Scientist: An arginine on the target, an ABM domain-containing protein, hydrogen-bonds to our minibinder's backbone beside a hydrophobic patch.

The target is MKYIFEIPIKEGYTAEDYAEAWLRASELIQRAPGACGTELHRMIGDPDRLIAIAQWENKASRDAMELQHNPDVAEIVRSAAAFCEIRPIGEFEDPERVVNPSTGH

The starting binder is MTLSELLREFVDEYRRLLEEGREAEAERVRLNGLGIAEVFLPSALVEEIAREFRRVDDEYRNQ

Co-folded model of the target and the binder:
Amino acid sequence: MKYIFEIPIKEGYTAEDYAEAWLRASELIQRAPGACGTELHRMIGDPDRLIAIAQWENKASRDAMELQHNPDVAEIVRSAAAFCEIRPIGEFEDPERVVNPSTGH
Amino acid sequence: MTLSELLREFVDEYRRLLEEGREAEAERVRLNGLGIAEVFLPSALVEEIAREFRRVDDEYRNQ
Repeated sequence: MKYIFEIPIKEGYTAEDYAEAWLRASELIQRAPGACGTELHRMIGDPDRLIAIAQWENKASRDAMELQHNPDVAEIVRSAAAFCEIRPIGEFEDPERVVNPSTGH
Repeated sequence: MTLSELLREFVDEYRRLLEEGREAEAERVRLNGLGIAEVFLPSALVEEIAREFRRVDDEYRNQ
């Protein structure tokens, strides 16, 4: 499954400010059983708008992650809230259909 | 502090902004608090935080 969220960056801050916090938090999240990587993308044409795309083995694995009591996560999140807002887009199943460009060549 | 304690600070800020009549700012705080909860907490705990924000709404309407 994929979990996708949007990150508008607040005025006076940069995407790089957020990316540093995102890396620290993501390293902790990626320790959870079933985490399959995560990536951060900058919007073309809007340098202050990012999306994050996280992959998990399944929804149950993501729902079971235990970060509530990690004080490092709470500190990172408090710091990052000064830079940005977190806007969930949603949870997505594995690809229902796939088309690849090289198949017809 | 815990992430739940941090999210209660968002609920308290939401209440404060509503009491000051700053509804647009309060809504952004609520959405950001819920967004953070969805990224880091299980669904049951997200539902708990959502109920806390709704309780503030109910109090605001009853004033």

Colleague: That is target Arg62. All structures here, and all verdicts on binding, are computed rather than measured. Each mutant builds on the incumbent, the best design so far.

Scientist: Binder Asn32 bonds to the target's Ile86 backbone, Glu38 to Arg62, and Phe40 lies against Ala25, Ile29 and Val77. What would you expect from N32D, E38H and F40V?

Colleague: Expect weaker binding, with no reliable placement. Valine may underfill the hydrophobic patch, though any of these could be responsible.

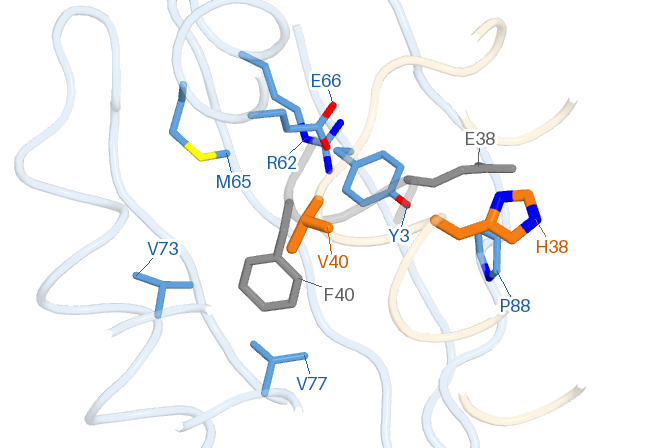
F40V and E38H near target Tyr3, Arg62 and Val77, with old side chains gray, new ones orange and target residues blue. Throughout, dashed lines are the polar contacts of just the one model drawn; some don't hold up in repeat predictions, and the text doesn't count them.

Scientist: Binder Leu3 contacts target Gln68 and Val77; Gly35 grazes Ile86. Does the L3E, G35M mutant hold on more tightly?

Colleague: Seemingly not; its predicted grip loosens greatly, and its position is uncertain. Glutamate may suit Val77 poorly, or methionine may crowd Ile86.

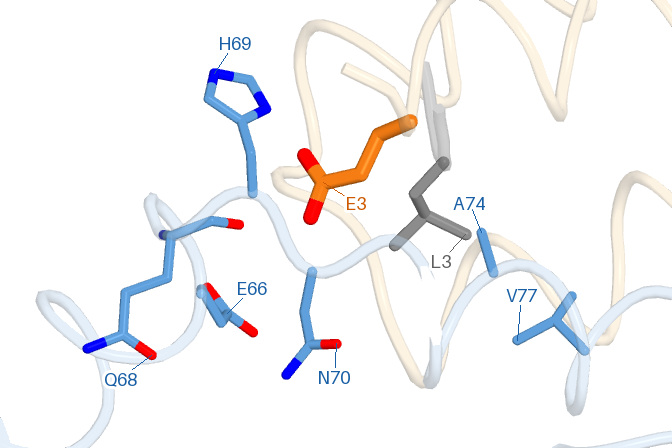
L3E near target Gln68 and Val77.

Scientist: Binder Val39 touches target Tyr3, Phe5 and Arg62, beside Phe40 in the patch. Sort V39M with F40Y: stronger, weaker or no change?

Colleague: Stronger, by prediction, making it the incumbent. Met39 reaches target Phe5 and Ile86, Tyr40 keeps Ala25, Ile29 and Val77, and binder Glu38 gains a hydrogen bond to Tyr3. Methionine's flexible length may fit the strands better.

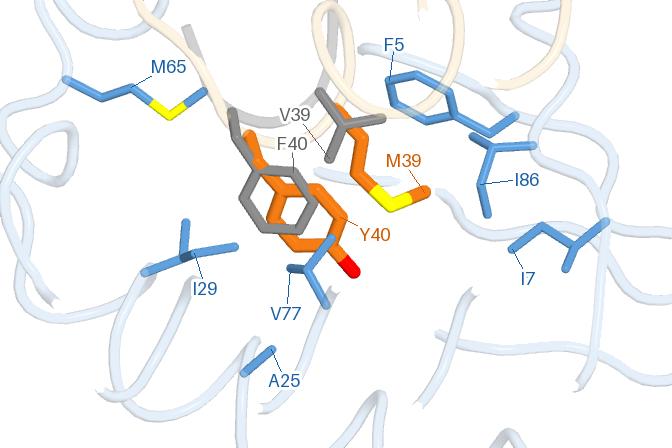
F40Y and V39M near target Phe5, Ile29 and Ile86.

Scientist: Binder Tyr40 covers that patch, and Leu41's backbone bonds to target Arg62. Do Y40F and L41A improve binding?

Colleague: No, predicted binding stays about the same, so the incumbent remains. Both interactions survive, suggesting that neither the hydroxyl nor the leucine side chain is essential.

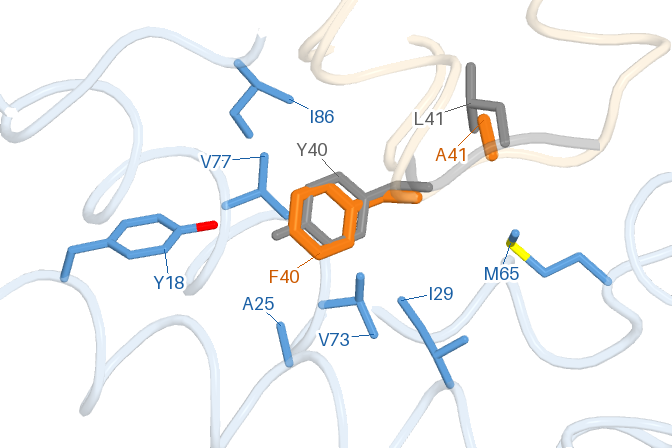
Y40F and L41A near target Ile29, Met65 and Val77.

Scientist: Binder Leu6 rests against target Val77 and Arg78; Glu38 meets Tyr3, Arg62 and Pro88. What should I expect from L6Q and E38A?

Colleague: Expect much weaker binding, with no dependable model of the complex. Glutamine makes a greasy contact polar, and alanine cannot hydrogen-bond to Tyr3; either could matter.

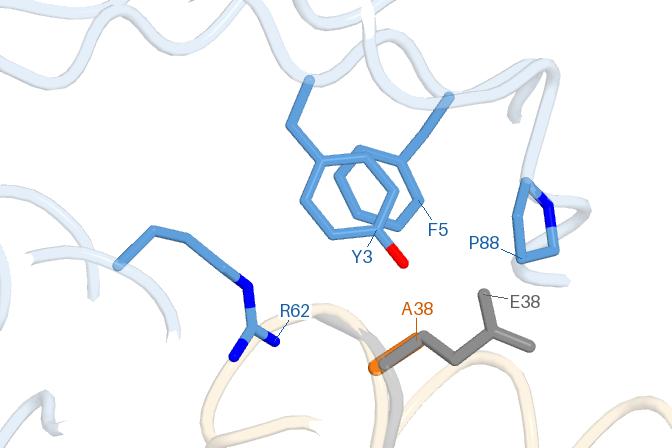
E38A laid onto the earlier design's pose, near target Tyr3, Arg62 and Pro88.

Scientist: Binder Glu9 forms a salt bridge with target Arg78, Met39 touches Phe5 and Ile86, and Leu45 has no steady partner. Do E9D, M39Q and L45F tighten the hold?

Colleague: Seemingly not; the predicted hold is far looser and the arrangement unresolved. Aspartate may fall short of Arg78, and glutamine brings polarity among hydrophobic neighbors.

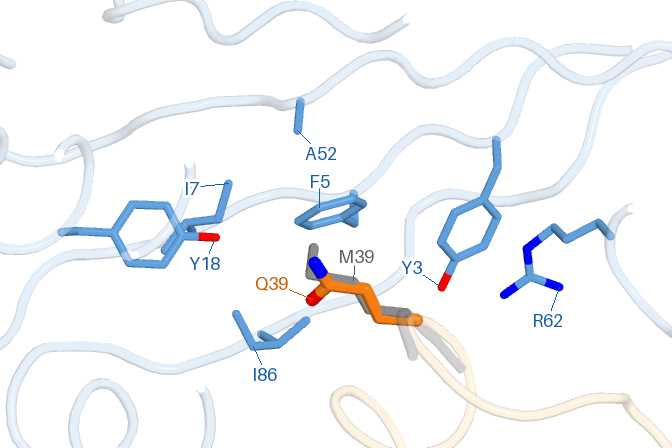
M39Q near target Phe5 and Ile86.

Scientist: Binder Ala37 brushes target Arg62, which Leu41's backbone engages. Where do A37D and L41V fall?

Colleague: Among the much weaker predicted binders, without a trustworthy fit. Aspartate might destabilize the helix end, or branched valine distort the loop.

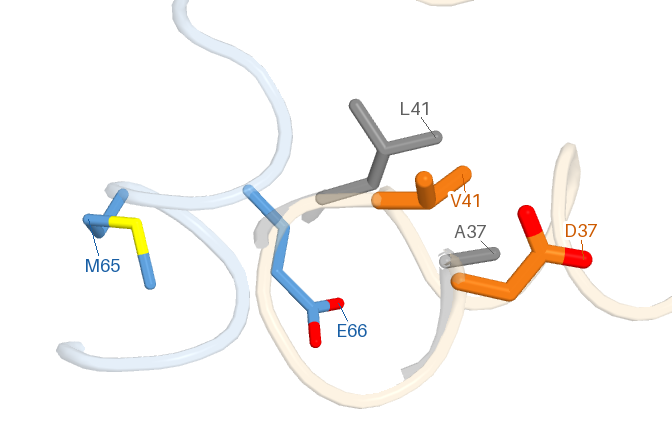
L41V and A37D near target Met65 and Glu66.

Scientist: Binder Ile36 touches target Ile86, Leu41 bonds to Arg62, and Ser43 to Asp63. Do I36F, L41S and S43D help?

Colleague: Yes, predicted binding goes up, and this becomes the incumbent. Phe36 spreads across target Val77, Ala80, Ala81 and Ile86, while Ser41 and Asp43 keep the backbone bonds. The added hydrophobic cover may outweigh Asp43's like charge beside Asp63, though no mutation is isolated.

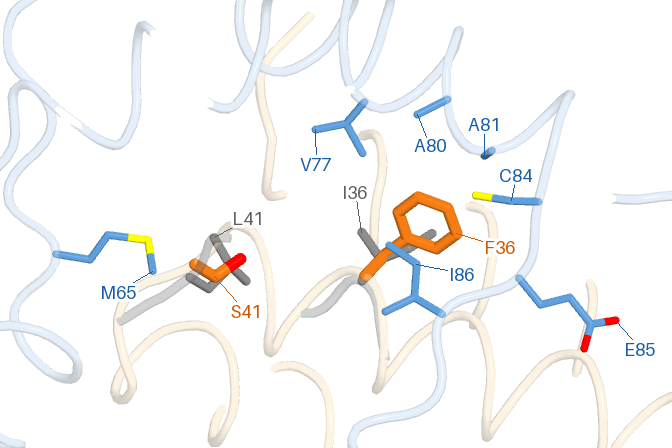
I36F and L41S near target Val77, Ala81 and Ile86.

Scientist: Binder Leu6 now contacts target Ala74, Val77 and Arg78, with Met39 against Phe5 and Ile86. What do you expect of L6A and M39L?

Colleague: Expect far weaker binding. Ala6 loses Val77, possibly leaving a gap. Leu39 keeps methionine's partners, so any cost there isn't evident from contacts.

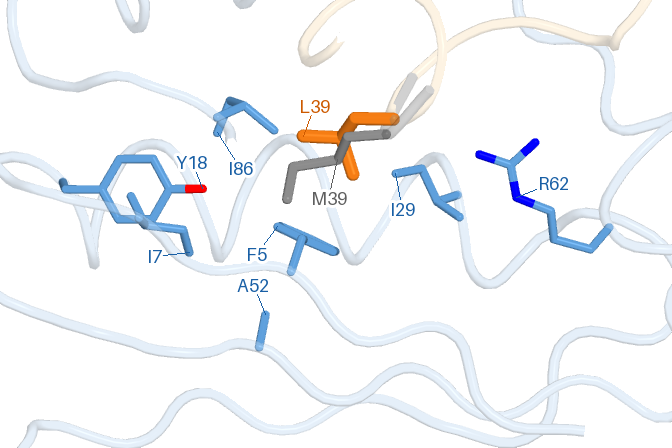
M39L near target Phe5 and Ile86.

Scientist: Binder Met1 leans on target Arg78, and Leu31 skims Ile86. Does M1Q with L31R grip better?

Colleague: Seemingly not; the modelled grip loosens. Gln1 hydrogen-bonds to Arg78. Arg31 pairs with target Glu85 but also approaches Arg87, whose repulsion may offset that salt bridge.

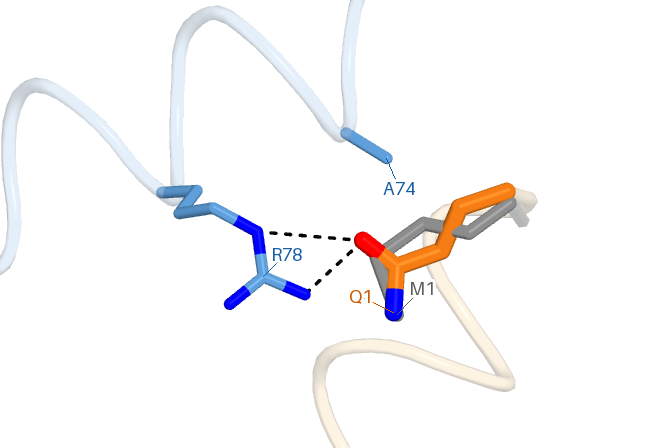
M1Q near target Ala74 and Arg78.

Scientist: Binder Phe36 spans target Val77 to Ile86, Glu38 bonds to Tyr3, Ser41 to Arg62, and Asp43 to Asp63. How do you sort F36M, E38Y, S41V and D43T?

Colleague: As predicted to be much weaker, with no convincing placement. Losing the Phe36 ring or the Glu38 carboxylate could hurt, but blame can't be assigned.

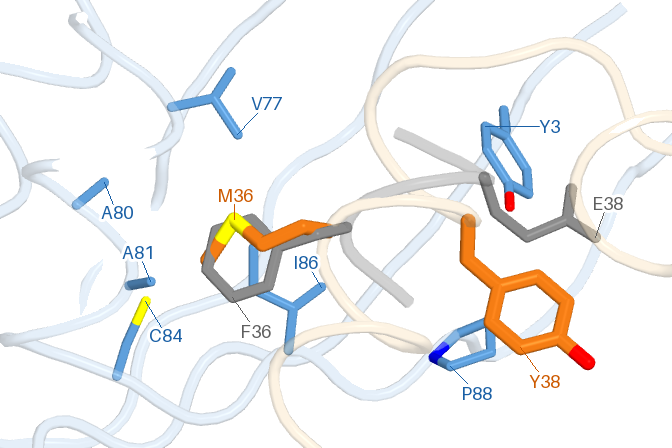
F36M and E38Y near target Tyr3, Val77 and Ile86.

Scientist: Binder Thr2 and Ala37 only graze target Ala74 and Arg62, respectively; Ser41's backbone bonds to Arg62. Is binding better with T2Q, A37E and S41Y?

Colleague: No, it is computed to be far worse, and the docking is unclear. Larger side chains at 37 and 41 may crowd the turn.

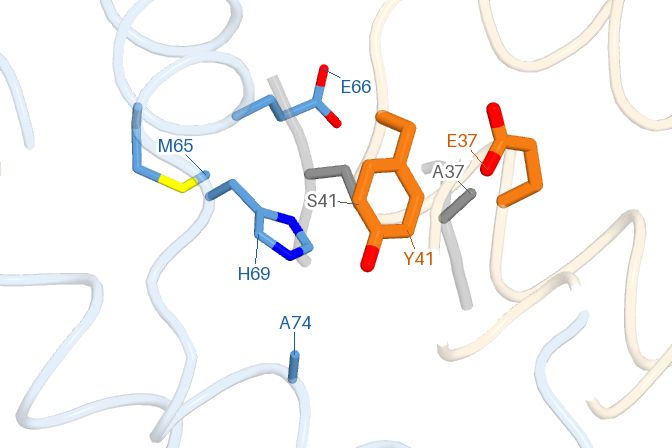
S41Y and A37E near target Met65 and Glu66.

Scientist: Binder Met1 touches target Arg78, Leu6 touches Ala74, Val77 and Arg78, Glu19 nothing steadily, and Pro42 Ala64 and Met65. What about M1Q, L6F, E19R and P42S?

Colleague: Expect stronger binding; this is the new incumbent. Ser42 bonds to target Glu66 and to Met65's backbone, plausibly because serine offers a hydroxyl and a backbone NH that proline lacks. Gln1 bonds to Arg78, Phe6 covers Val77 and Arg78, and Arg19 stays unengaged. The credit belongs to the set.

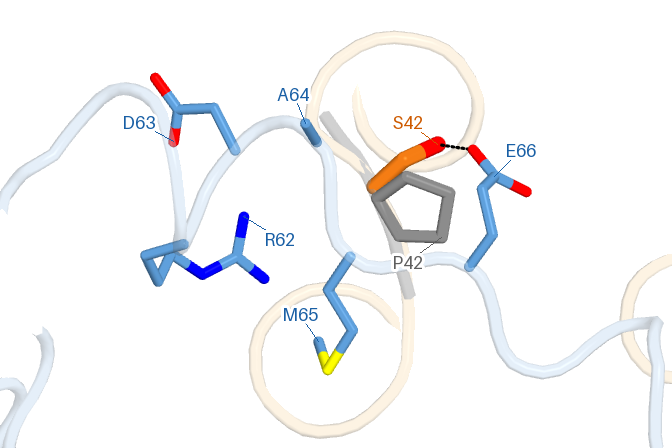
P42S near target Met65 and Glu66.

Scientist: Binder Phe6 and Tyr40 both contact target Val77, and Asp43 adjoins Asp63. Do F6L, Y40L and D43R hold tighter?

Colleague: Seemingly not; predicted binding drops sharply, with no settled orientation. Leu6 served earlier, so I suspect the lost ring at 40, or Arg43, despite its complementary charge to Asp63.

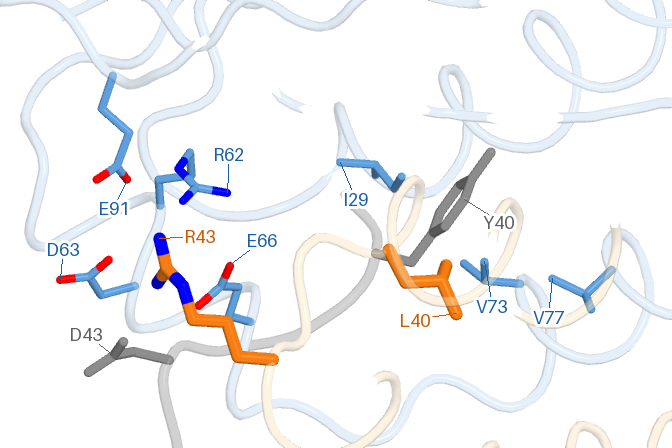
Y40L and D43R near target Ile29, Asp63 and Val77.

Scientist: Binder Phe6 lies along target Val77 and Arg78, Met39 along Phe5 and Ile86. Which bin takes F6Y with M39F?

Colleague: Much weaker, as modelled. Tyr6 keeps its partners and Phe39 adds target Ile29 and Ala52, but binder Glu9 loses its Arg78 salt bridge. That loss, or crowding by the rigid ring, may outweigh the extra contact.

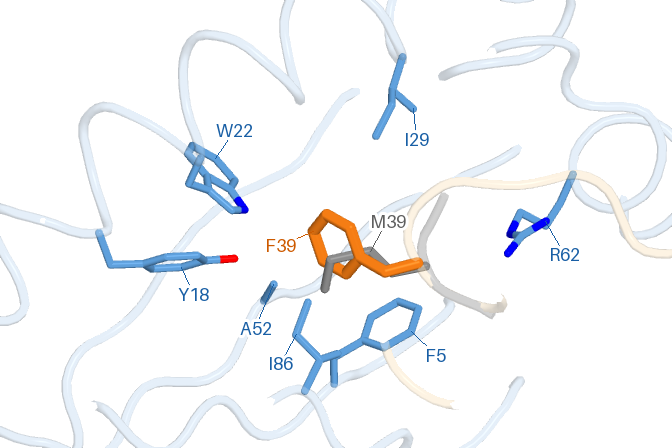
M39F near target Phe5, Ile29, Ala52 and Ile86.

Scientist: Binder Asn32 meets target Glu85 and Ile86's backbone, while Glu38 bonds to Tyr3. Do N32W and E38V improve things?

Colleague: No, predicted binding is far worse, and no clear complex emerges. Both mutations replace polar side chains, probably sacrificing their hydrogen bonds to the target's strands.

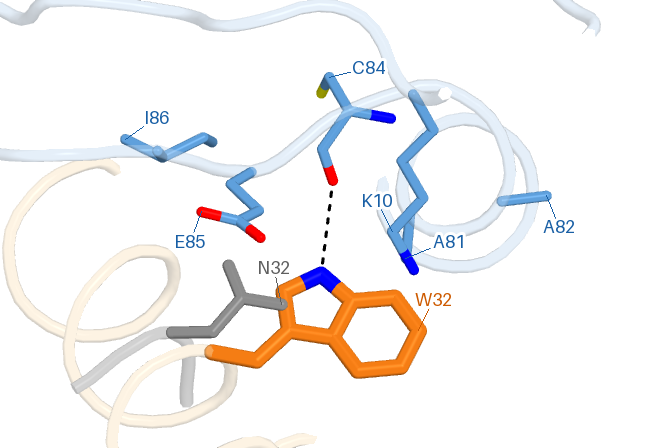
N32W near target Glu85 and Ile86.

Scientist: Binder Gln1 bonds to target Arg78, Glu38 to Tyr3, Ser41 to Arg62, and Ser42 to Met65 and Glu66. What would Q1M, E38M, S41A and S42P do?

Colleague: Expect much weaker binding. The backbone bonds to Arg62 persist, but the others you list vanish, and Pro42 touches target Gln68 instead. Met1, Ala41 and Pro42 were tolerated before, which casts suspicion on E38M.

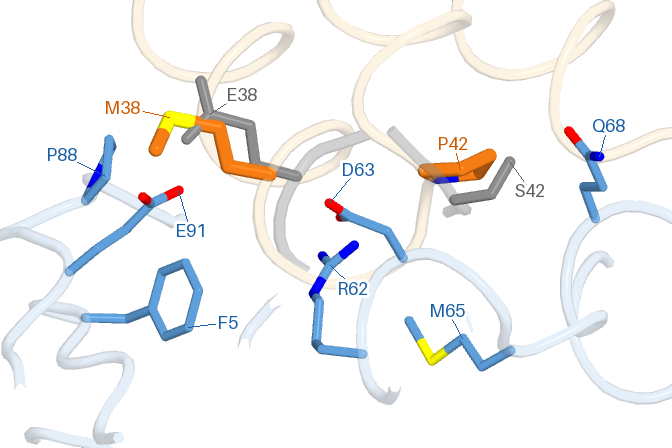
E38M and S42P near target Arg62, Met65 and Gln68.

Scientist: Binder Glu38 engages target Tyr3, Met39 Phe5 and Ile86, and Tyr40 Ala25, Ile29 and Val77. Is the grip firmer with E38A, M39Q and Y40F?

Colleague: Seemingly not; it is predicted to be far looser, with the placement in doubt. Phe40 was acceptable earlier, so the lost carboxylate or the polar Gln39 is likelier responsible.

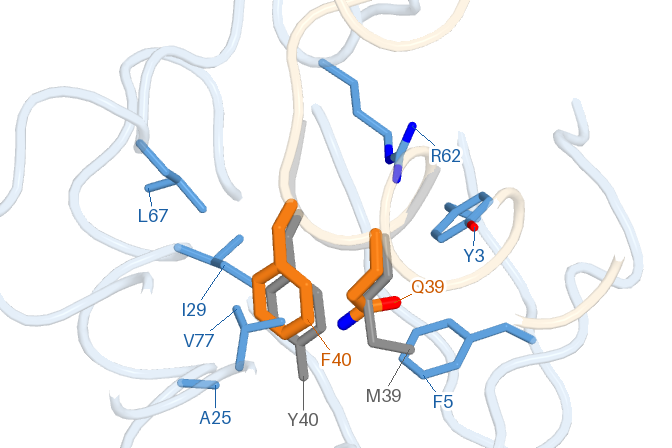
Y40F and M39Q near target Phe5, Ile29 and Val77.

Scientist: Which design comes out best?

Colleague: The incumbent, carrying M1Q, L6F, E19R, I36F, V39M, F40Y, L41S, P42S and S43D. It is predicted to bind far better than the start, with a confidently modelled interface.

Its sequence is QTLSEFLREFVDEYRRLLREGREAEAERVRLNGLGFAEMYSSDALVEEIAREFRRVDDEYRNQ

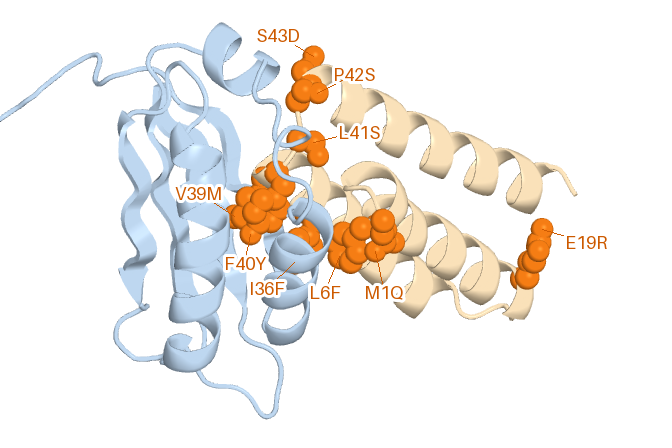
The final complex, with target pale blue, binder pale orange and changed side chains as orange spheres.

Scientist: So what does this target want?

Colleague: The predictions favor hydrophobic cover around target Val77, Ile29, Phe5 and Ile86, from binder Leu3, phenylalanine or leucine at 6, Phe36, flexible Met39 and an aromatic at 40. Around that, they favor hydrogen bonds from binder Asn32 to Ile86, Glu38 to Tyr3, and Ser42 to Met65 and Glu66, plus Glu9's salt bridge to Arg78. The backbone at 38, 41 and 43 should stay within reach of target Arg62 and Asp63.

They disfavor replacing binder Glu38, small or polar residues at 6, glutamine, leucine or phenylalanine at 39, aliphatic residues at 40, acids at 37, and valine or tyrosine at 41. Every mutant combines changes, so each preference is an inference.